Designing an antibody Fv against a Bacteroidales single-stranded DNA-binding protein

Target sequence: MNKVFLVGNVGKDPEVKYLDQGKVVATFPVATTERGFTAPDGTVVQPQTEWHKVVAWGHSAKFAEQYIKCGNKVFIEGKLSTRSWVDSAGVTRYSTEVVVVNMEGMTAGKPKEDEAPMPNTPPF

Starting Fv: VH: EVQLLESGGGLVQPGGSLRLSCAASGFTFSSYAMSWVRQAPGKGLEWVSTIFGGSDLIYDAESVKGRFTISRDNSKNTLYLQMNSLRAEDTAVYYCAKDTLGASKGNKSDLEFPWGQGTLVTVSS VL: QSALTQPRSVSGSPGQSVTISCTGTRSDNINLKLVSWYQQHPGKAPKVIIYDVSKRPSGVPDRFSGSKSGNTASLTISGLQAEDEADYYCSAHAGNSELFGGGTKVTVL

Predicted structure:
């Protein structure tokens, strides 16, 4: 089984690419933060943040394009995928991605019905 | 003490290259987005580029895209900016900054957003 | 031209309040939720004084406050002091980019 669940904050608006044969991909960073705490002996442990590269395909990519914005809280159900390449200096580099299976926006504590969605295809 | 210290600025001819470095200390470097922001003499602030904790999560301003490359080495707590094909309009003080992106969620009243003191890049014949 | 418009200058006497506006167009202000404000004294690096519209980093006095309404974010400095004389910049996100306002010089009379 390869499953990961994230609840976190979006660090940038999704970068969306429309590829050949109708494929579409969206990529955006999501931060998860472990809370800090004070131990019984008075020691303070600071919050710790991890940034995840989130990749969405097809319908999930179109949802991300329309509804996911920088600063939004998001729920992601996905799977880990690691790719590698050799950079121009000959060094092998790795990227671990969270590939979306399911995704939900979590920024609306109350309905914000006056909030306009981002247009899909403005000419600018 | 949380510190950012830039280096690598200098005088360079148009079309030339420079590599800026920023040494970070006093915080968990890999947990934070890092940015370069520049300021031309007598002018305002201009965002240049941002890199998140993952080394391939990179965002560039249109004015530098294809010419400048941000990178980081989390094992050395160091941020870099490789600047190629430099132009006169790239003349500025370049600041290294811990970015405010995503700060609203897990880091409340104690979060700090340090900036370095800047390094001057002059592009002139 | 910056897509975030600030007044070029504002002034006030010690003890008074000044307010700096940061206004964008609808298309440029997609995410005013993440407005930050920066203070820059001459010859010094900028310092973050407000993030996420209204939150203060550690060490920033509570006389600095931020707010937003519509397409405009505001920084208010109450109880104006001589050391508040500086340049102030707002920033916001538009698409994959960060934008800075043109800056506002605060003068203490």
């Amino acid at each position: 089984m390869n499953k990961v669940f994230l609840v976190g904050n979006v660090g940038k608006d999704p970068e969306v690419k429309y590829l050949d044969q109708g494929k579409v991909v969206a990529t955006f960073p999501v931060a998860t933060t472990e809370r800090g705490f004070t131990a019984p002996d008075g020691t303070v442990v600071q919050p710790q943040t991890e940034w995840h590269k989130v990749v969405a395909w097809g319908h999930s990519a179109k949802f991300a394009e329309q509804y996911i914005k920088c600063g939004n809280k998001v729920f992601i159900e996905g799977k880990l995928s690691t790719r590698s390449w050799v950079d121009s200096a000959g060094v092998t580099r790795y990227s671990t991605e969270v590939v979306v299976v399911n995704m939900e926006g979590m920024t609306a504590g109350k309905p914000k019905e006056d909030e306009a969605p981002m247009p899909n295809t403005p000419p600018f | 003490e949380v510190q950012l210290l830039e280096s690598g600025g200098g005088l360079v001819q148009p079309g030339g290259s420079l590599r800026l470095s920023c040494a970070a200390s006093g915080f968990t470097f890999s947990s934070y987005a890092m940015s370069w922001v520049r300021q031309a003499p007598g002018k305002g602030l201009e965002w240049v580029s941002t890199i998140f904790g993952g080394s391939d999560l990179i965002y560039d301003a249109e004015s530098v895209k294809g010419r400048f490359t941000i990178s980081r080495d989390n094992s050395k707590n160091t941020l870099y900016l490789q600047m190629n094909s430099l132009r006169a309009e790239d003349t500025a003080v370049y600041y290294c900054a811990k970015d405010t992106l995503g700060a609203s969620k897990g880091n409340k009243s104690d979060l700090e957003f340090p900036w370095g003191q800047g390094t001057l890049v002059t592009v002139s014949s | 031209q910056s897509a975030l418009t600030q007044p070029r200058s504002v002034s006030g006497s010690p003890g008074q309040s000044v307010t700096i506006s940061c206004t964008g167009t609808r298309s440029d202000n997609i995410n005013l939720k993440l407005v930050s404000w920066y203070q820059q004294h001459p010859g010094k690096a900028p310092k973050v004084i407000i993030y996420d519209v209204s939150k203060r980093p550690s060490g920033v006095p509570d006389r600095f406050s931020g707010s937003k309404s519509g397409n405009t974010a505001s920084l208010t400095i109450s109880g104006l002091q001589a050391e508040d004389e500086a340049d102030y910049y707002c920033s916001a996100h538009a698409g994959n980019s960060e934008l800075f306002g043109g800056g506002t010089k605060v003068t203490v009379l």

The target is a single-stranded DNA-binding protein from Bacteroidales. Antibody residues are marked heavy or light, and numbering runs sequentially along each chain. All structures and binding effects here come from computation rather than experiment.

The site spans several strands and nearby loops. Heavy Phe52 rests against target Gly11, Lys12, Pro29 and Trp51, while heavy Ser31 hydrogen-bonds to target Thr49 and Trp51. The light chain meets the target around Lys12, Cys70 and Gly71. Each step makes one or two swaps in the current lead, the best design so far, which at first is the starting Fv.

1. Problem: Does heavy L101P weaken binding? Solution: No, predicted binding looks about the same. Heavy Leu101, in CDR-H3, only grazes target Gly11, Trp51 and Cys70. Proline keeps a faint contact with Trp51, the pose shifts, and heavy Asn107 settles against target Pro47. Leucine may simply have little contact to lose. The starting Fv remains the current lead.

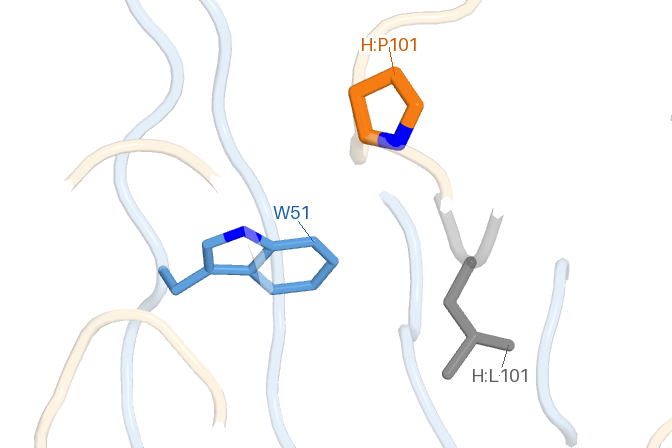
Heavy L101P beside target Trp51, with the old binder overlaid on the new pose, the old side chain gray, the new one orange and the target blue. The close-ups each come from a single predicted structure, whose polar contacts are dashed; the text counts only contacts that most of the models share.

2. Problem: What is light L34M + light H93M likely to do to binding? Solution: The prediction is a large loss. Light Leu34 in CDR-L1 lies against target Cys70 and Gly71, and light His93 in CDR-L3 also meets Cys70. The variant cannot be placed reliably on the target. Two flexible methionines may hold this patch less snugly, though neither swap is tested alone. Both are dropped.

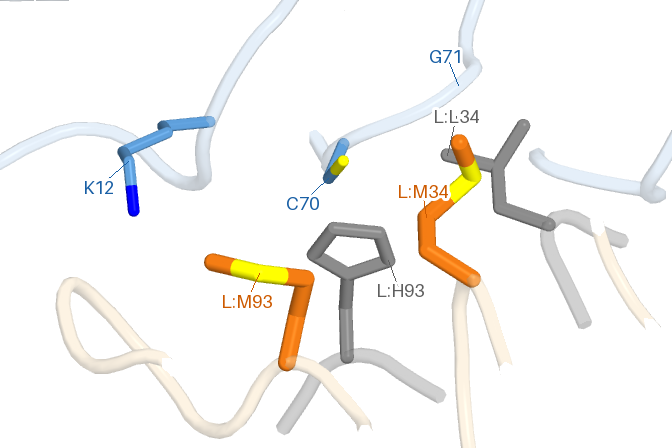
Light L34M + light H93M with target Lys12, Cys70 and Gly71.

3. Problem: Is the heavy D56Y + heavy Y59D variant predicted to bind more strongly? Solution: No, it is predicted to bind far more weakly. In CDR-H2, heavy Asp56 forms salt bridges with target Lys53 and Arg83 and a hydrogen bond with target Ser95. Heavy Tyr59 leans on target Lys12 and Pro29. Exchanging the two leaves no dependable pose despite an unchanged net charge, which suggests that the placement of acid and ring matters. The current lead stays.

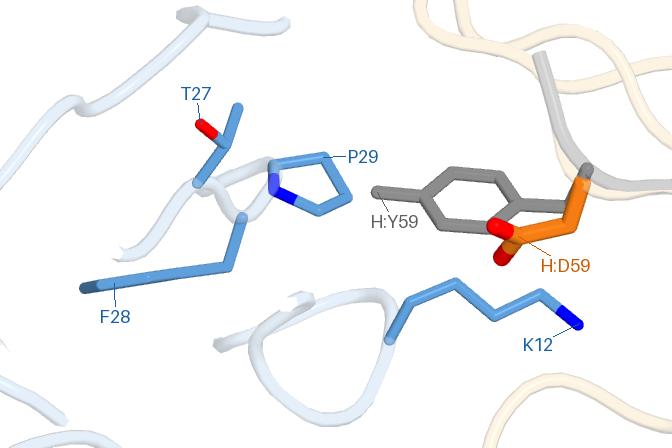
Heavy Y59D overlaid on the earlier pose, with target Lys12, Thr27, Phe28 and Pro29.

4. Problem: In your opinion, does heavy A33I + light N31D push affinity up or down? Solution: Down, and the computed drop is large. Heavy Ala33, in CDR-H1, brushes target Trp51, and light Asn31, in CDR-L1, hydrogen-bonds to the backbone of target Cys70. No clear binding mode emerges afterward. Isoleucine may crowd the tryptophan, or aspartate may fail because it cannot donate a hydrogen bond as asparagine can. Neither swap is kept.

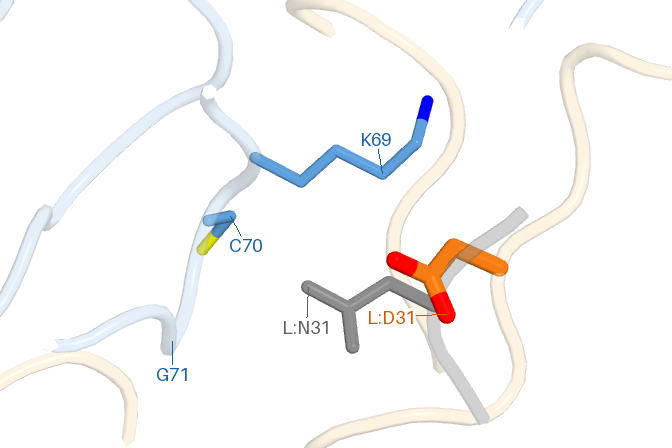
Light N31D overlaid on the earlier pose, with target Lys69, Cys70 and Gly71.

5. Problem: Does heavy L57K + heavy G106R weaken binding? Solution: No, modelled binding is about level. The pose, however, is different. Heavy Leu57, in CDR-H2, sits against target Pro29 and Lys53, whereas the lysine meets target Trp57. Heavy position 106, in CDR-H3, has no lasting contact before or after. The new arrangement may make up for the lost packing, so this does not show that lysine suits the original spot. The current lead is unchanged.

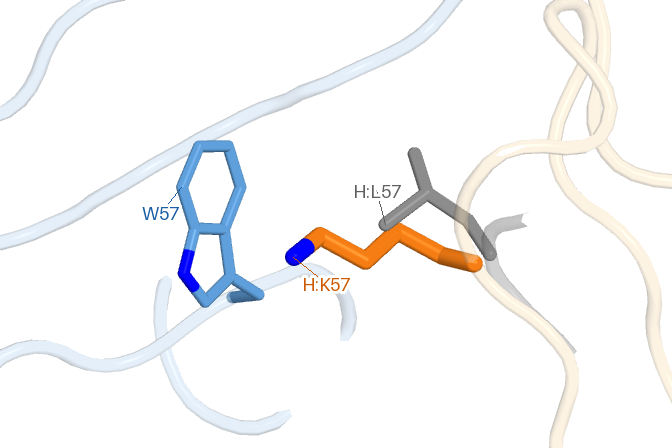
Heavy L57K with target Trp57, the old binder overlaid on the new pose.

6. Problem: What is heavy L57A likely to do to binding? Solution: It is expected to diminish it greatly. With the leucine that meets target Pro29 and Lys53 cut back to a methyl group, the Fv finds no convincing pose. This single swap suggests that heavy position 57 needs enough side chain to reach the target. The current lead keeps its leucine.

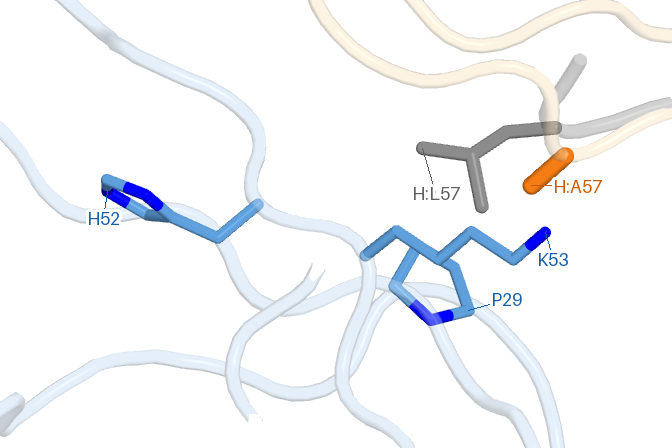
Heavy L57A overlaid on the earlier pose, with target Pro29, His52 and Lys53.

7. Problem: Is the heavy Y32H + light G95N variant predicted to bind more strongly? Solution: No, the prediction is weaker binding. Heavy Tyr32, in CDR-H1, skims target Trp51, and light Gly95, in CDR-L3, just reaches target Asp13. The variant's placement is uncertain, and such faint contacts do not explain the loss. Both swaps are set aside.

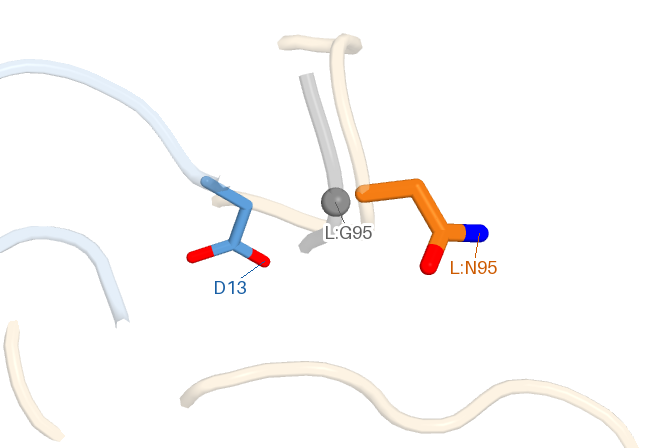
Light G95N beside target Asp13.

8. Problem: Would you say light N31Y moves affinity up or down? Solution: Predicted affinity goes down. The hydrogen bond from light Asn31 to the backbone of target Cys70 disappears, the pose shifts, and tyrosine makes only glancing contact with target Lys69. A small neutral amide seems to suit this backbone better than a bulky ring, a preference also consistent with step 4. The asparagine stays.

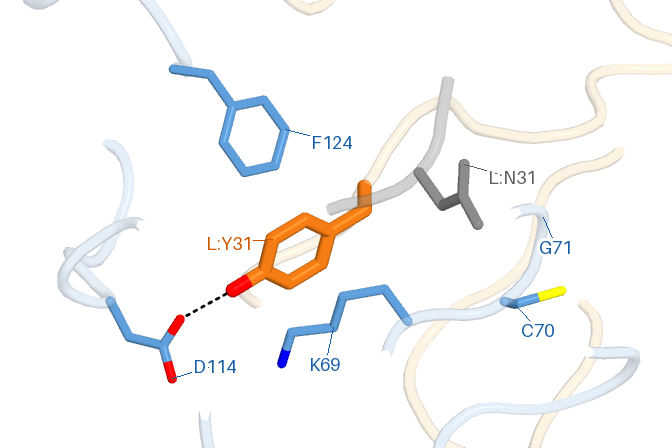
Light N31Y with target Lys69, Cys70, Gly71, Asp114 and Phe124.

9. Problem: Does heavy Y59M + heavy G102I weaken binding? Solution: Yes, computed binding falls sharply. Heavy Tyr59 covers target Lys12 and Pro29, while heavy Gly102, in CDR-H3, lightly touches target Trp51. The variant has no trustworthy pose. Aromatic rings often pack well against proline, so methionine may be a poor substitute, but a branched side chain in place of glycine could equally disturb the loop. The pair is discarded.

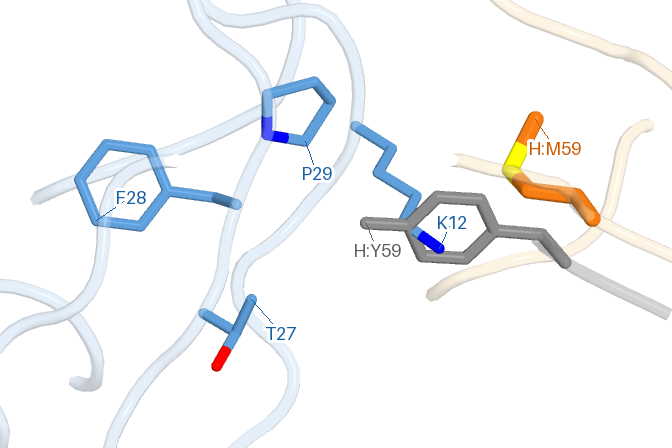
Heavy Y59M with target Lys12, Thr27, Phe28 and Pro29.

10. Problem: What is heavy G53W + heavy L101Y likely to do to binding? Solution: It is predicted to diminish it severely. Heavy Gly53, in CDR-H2, and heavy Leu101 both sit at the edge of target Trp51. With large rings at both positions, no reliable complex is modelled. Crowding around the tryptophan is plausible, and either swap could cause it. The starting Fv is still the current lead.

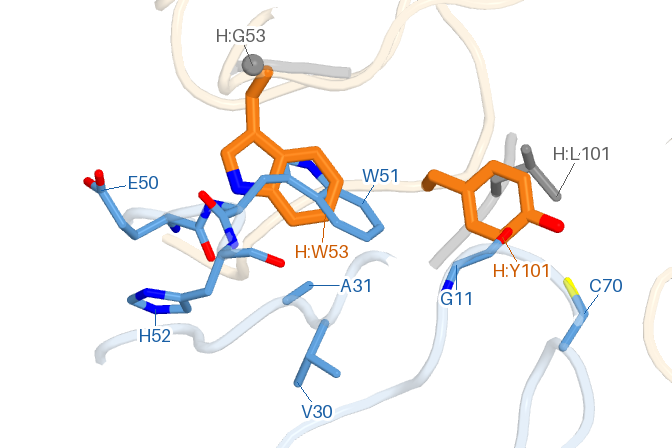
Heavy G53W + heavy L101Y overlaid on the earlier pose, with target residues including Gly11, Trp51, His52 and Cys70.

11. Problem: Is the heavy A33H + heavy K105T variant predicted to bind more strongly? Solution: No, it is expected to bind much more weakly. Heavy Ala33 has only marginal contact with target Trp51, as does heavy Lys105, in CDR-H3, with target Asn9. The variant's pose is unresolved. As in step 4, a larger residue at heavy position 33 accompanies a large loss, hinting at limited room, but each case includes a second swap. Neither change is carried forward.

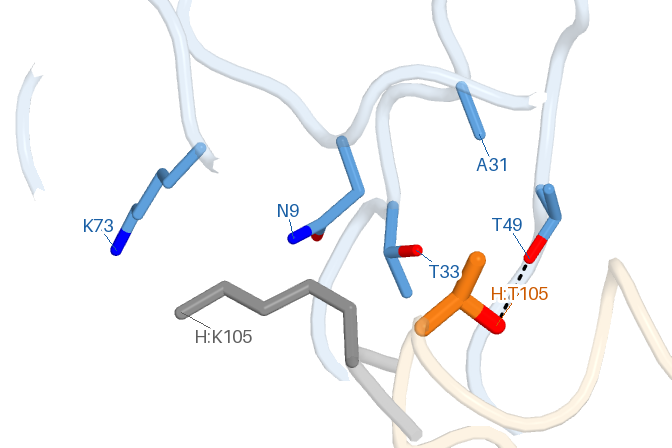
Heavy K105T with target Asn9, Ala31, Thr33, Thr49 and Lys73.

12. Problem: In your view, does heavy L57M push affinity up or down? Solution: Modelled affinity goes up. Methionine keeps leucine's contacts with target Pro29 and Lys53 and, as the pose shifts, adds target Trp51 and His52. Its long, flexible, nonpolar side chain probably follows this surface more closely. By that reading, alanine is too short, and lysine has the length but brings a positive charge toward target Lys53. This variant becomes the current lead.

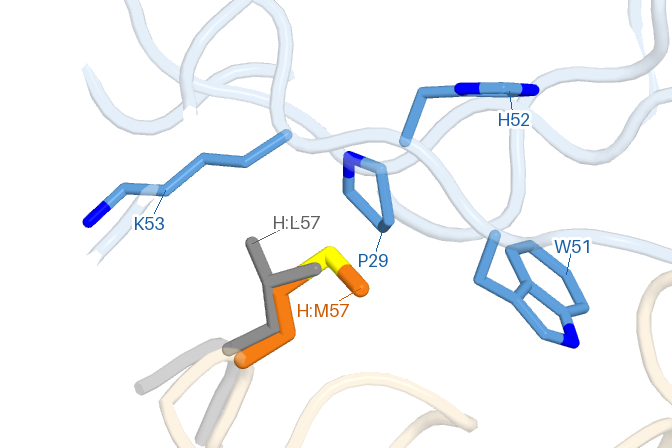
Heavy L57M with target Pro29, Trp51, His52 and Lys53.

13. Problem: Does heavy S104T + light N96Q weaken binding? Solution: No, it greatly strengthens predicted binding. In CDR-L3, light Gln96 retains the hydrogen bond that asparagine makes through its own backbone to target Lys12. It adds hydrogen bonds to the backbone of target Asp13 and Pro14 and rests against target Glu15. In CDR-H3, heavy Thr104 keeps serine's contact with target Thr33 but loses its hydrogen bond to target Thr49. Glutamine's longer reach may contribute, although the two effects are not separated. Both swaps join heavy L57M in the current lead.

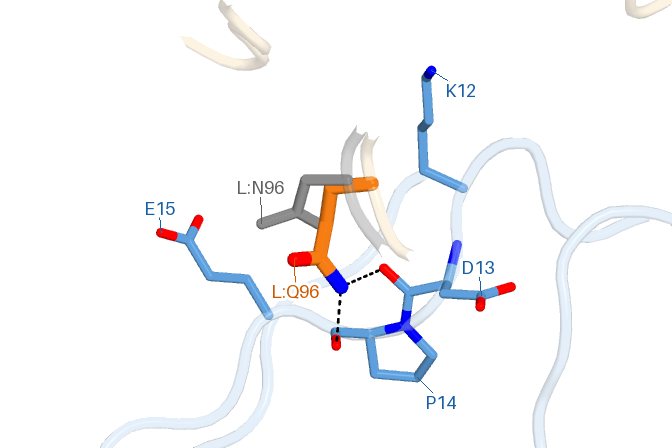
Light N96Q with target Lys12, Asp13, Pro14 and Glu15.

14. Problem: What is heavy Y32A + heavy L101M likely to do to binding? Solution: It is expected to enhance it. In the current lead, heavy Leu101 lies against target Trp51, and methionine extends that packing to target Gly11 and Cys70. Heavy Ala32, like the tyrosine before it, only brushes Trp51. A flexible chain may fill this space better, or removing the ring may let the loops settle, so the credit belongs to the pair. Both are kept.

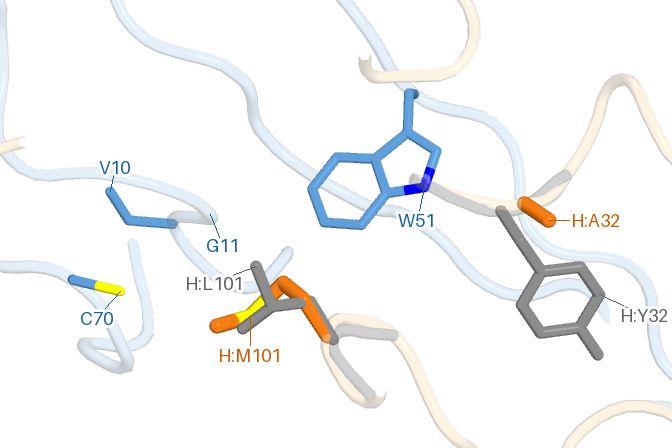
Heavy Y32A + heavy L101M with target Val10, Gly11, Trp51 and Cys70.

The best design overall carries heavy Y32A + heavy L57M + heavy L101M + heavy S104T + light N96Q. It is predicted to bind far better than the starting Fv, and its interface is modelled with confidence.

Final Fv: VH: EVQLLESGGGLVQPGGSLRLSCAASGFTFSSAAMSWVRQAPGKGLEWVSTIFGGSDMIYDAESVKGRFTISRDNSKNTLYLQMNSLRAEDTAVYYCAKDTMGATKGNKSDLEFPWGQGTLVTVSS VL: QSALTQPRSVSGSPGQSVTISCTGTRSDNINLKLVSWYQQHPGKAPKVIIYDVSKRPSGVPDRFSGSKSGNTASLTISGLQAEDEADYYCSAHAGQSELFGGGTKVTVL

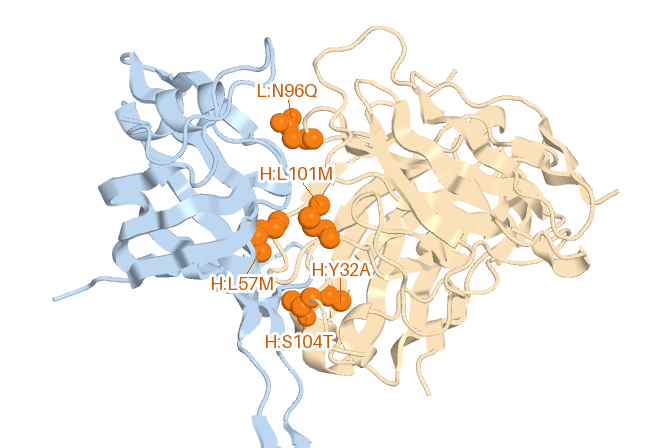
The whole final complex, with the target pale blue, the binder pale orange and side chains that differ from the start as orange spheres.

The predictions favor nonpolar packing around target Pro29 and Trp51, with aromatic rings at heavy 52 and 59 and flexible methionines at heavy 57 and 101. Of these, only heavy Met57 shows a gain on its own. Light Leu34 and light His93 extend the packing to target Cys70.

Around that core, they favor polar groups with the reach to meet their partners: light Asn31 for the backbone of target Cys70, light Gln96 for the backbone of target Asp13 and Pro14, and heavy Ser31 for target Gln48 and Thr49. Acids meet the basic residues, with heavy Asp56 facing target Lys53 and Arg83, and light Glu98 facing target Lys12.

They disfavor shortening heavy 57 to alanine or placing a bulky ring at light 31. On the less certain evidence of paired swaps, they also argue against enlarging heavy Ala33, Gly53 or Gly102, exchanging the acid and ring at heavy 56 and 59, or putting methionine at both light 34 and light 93.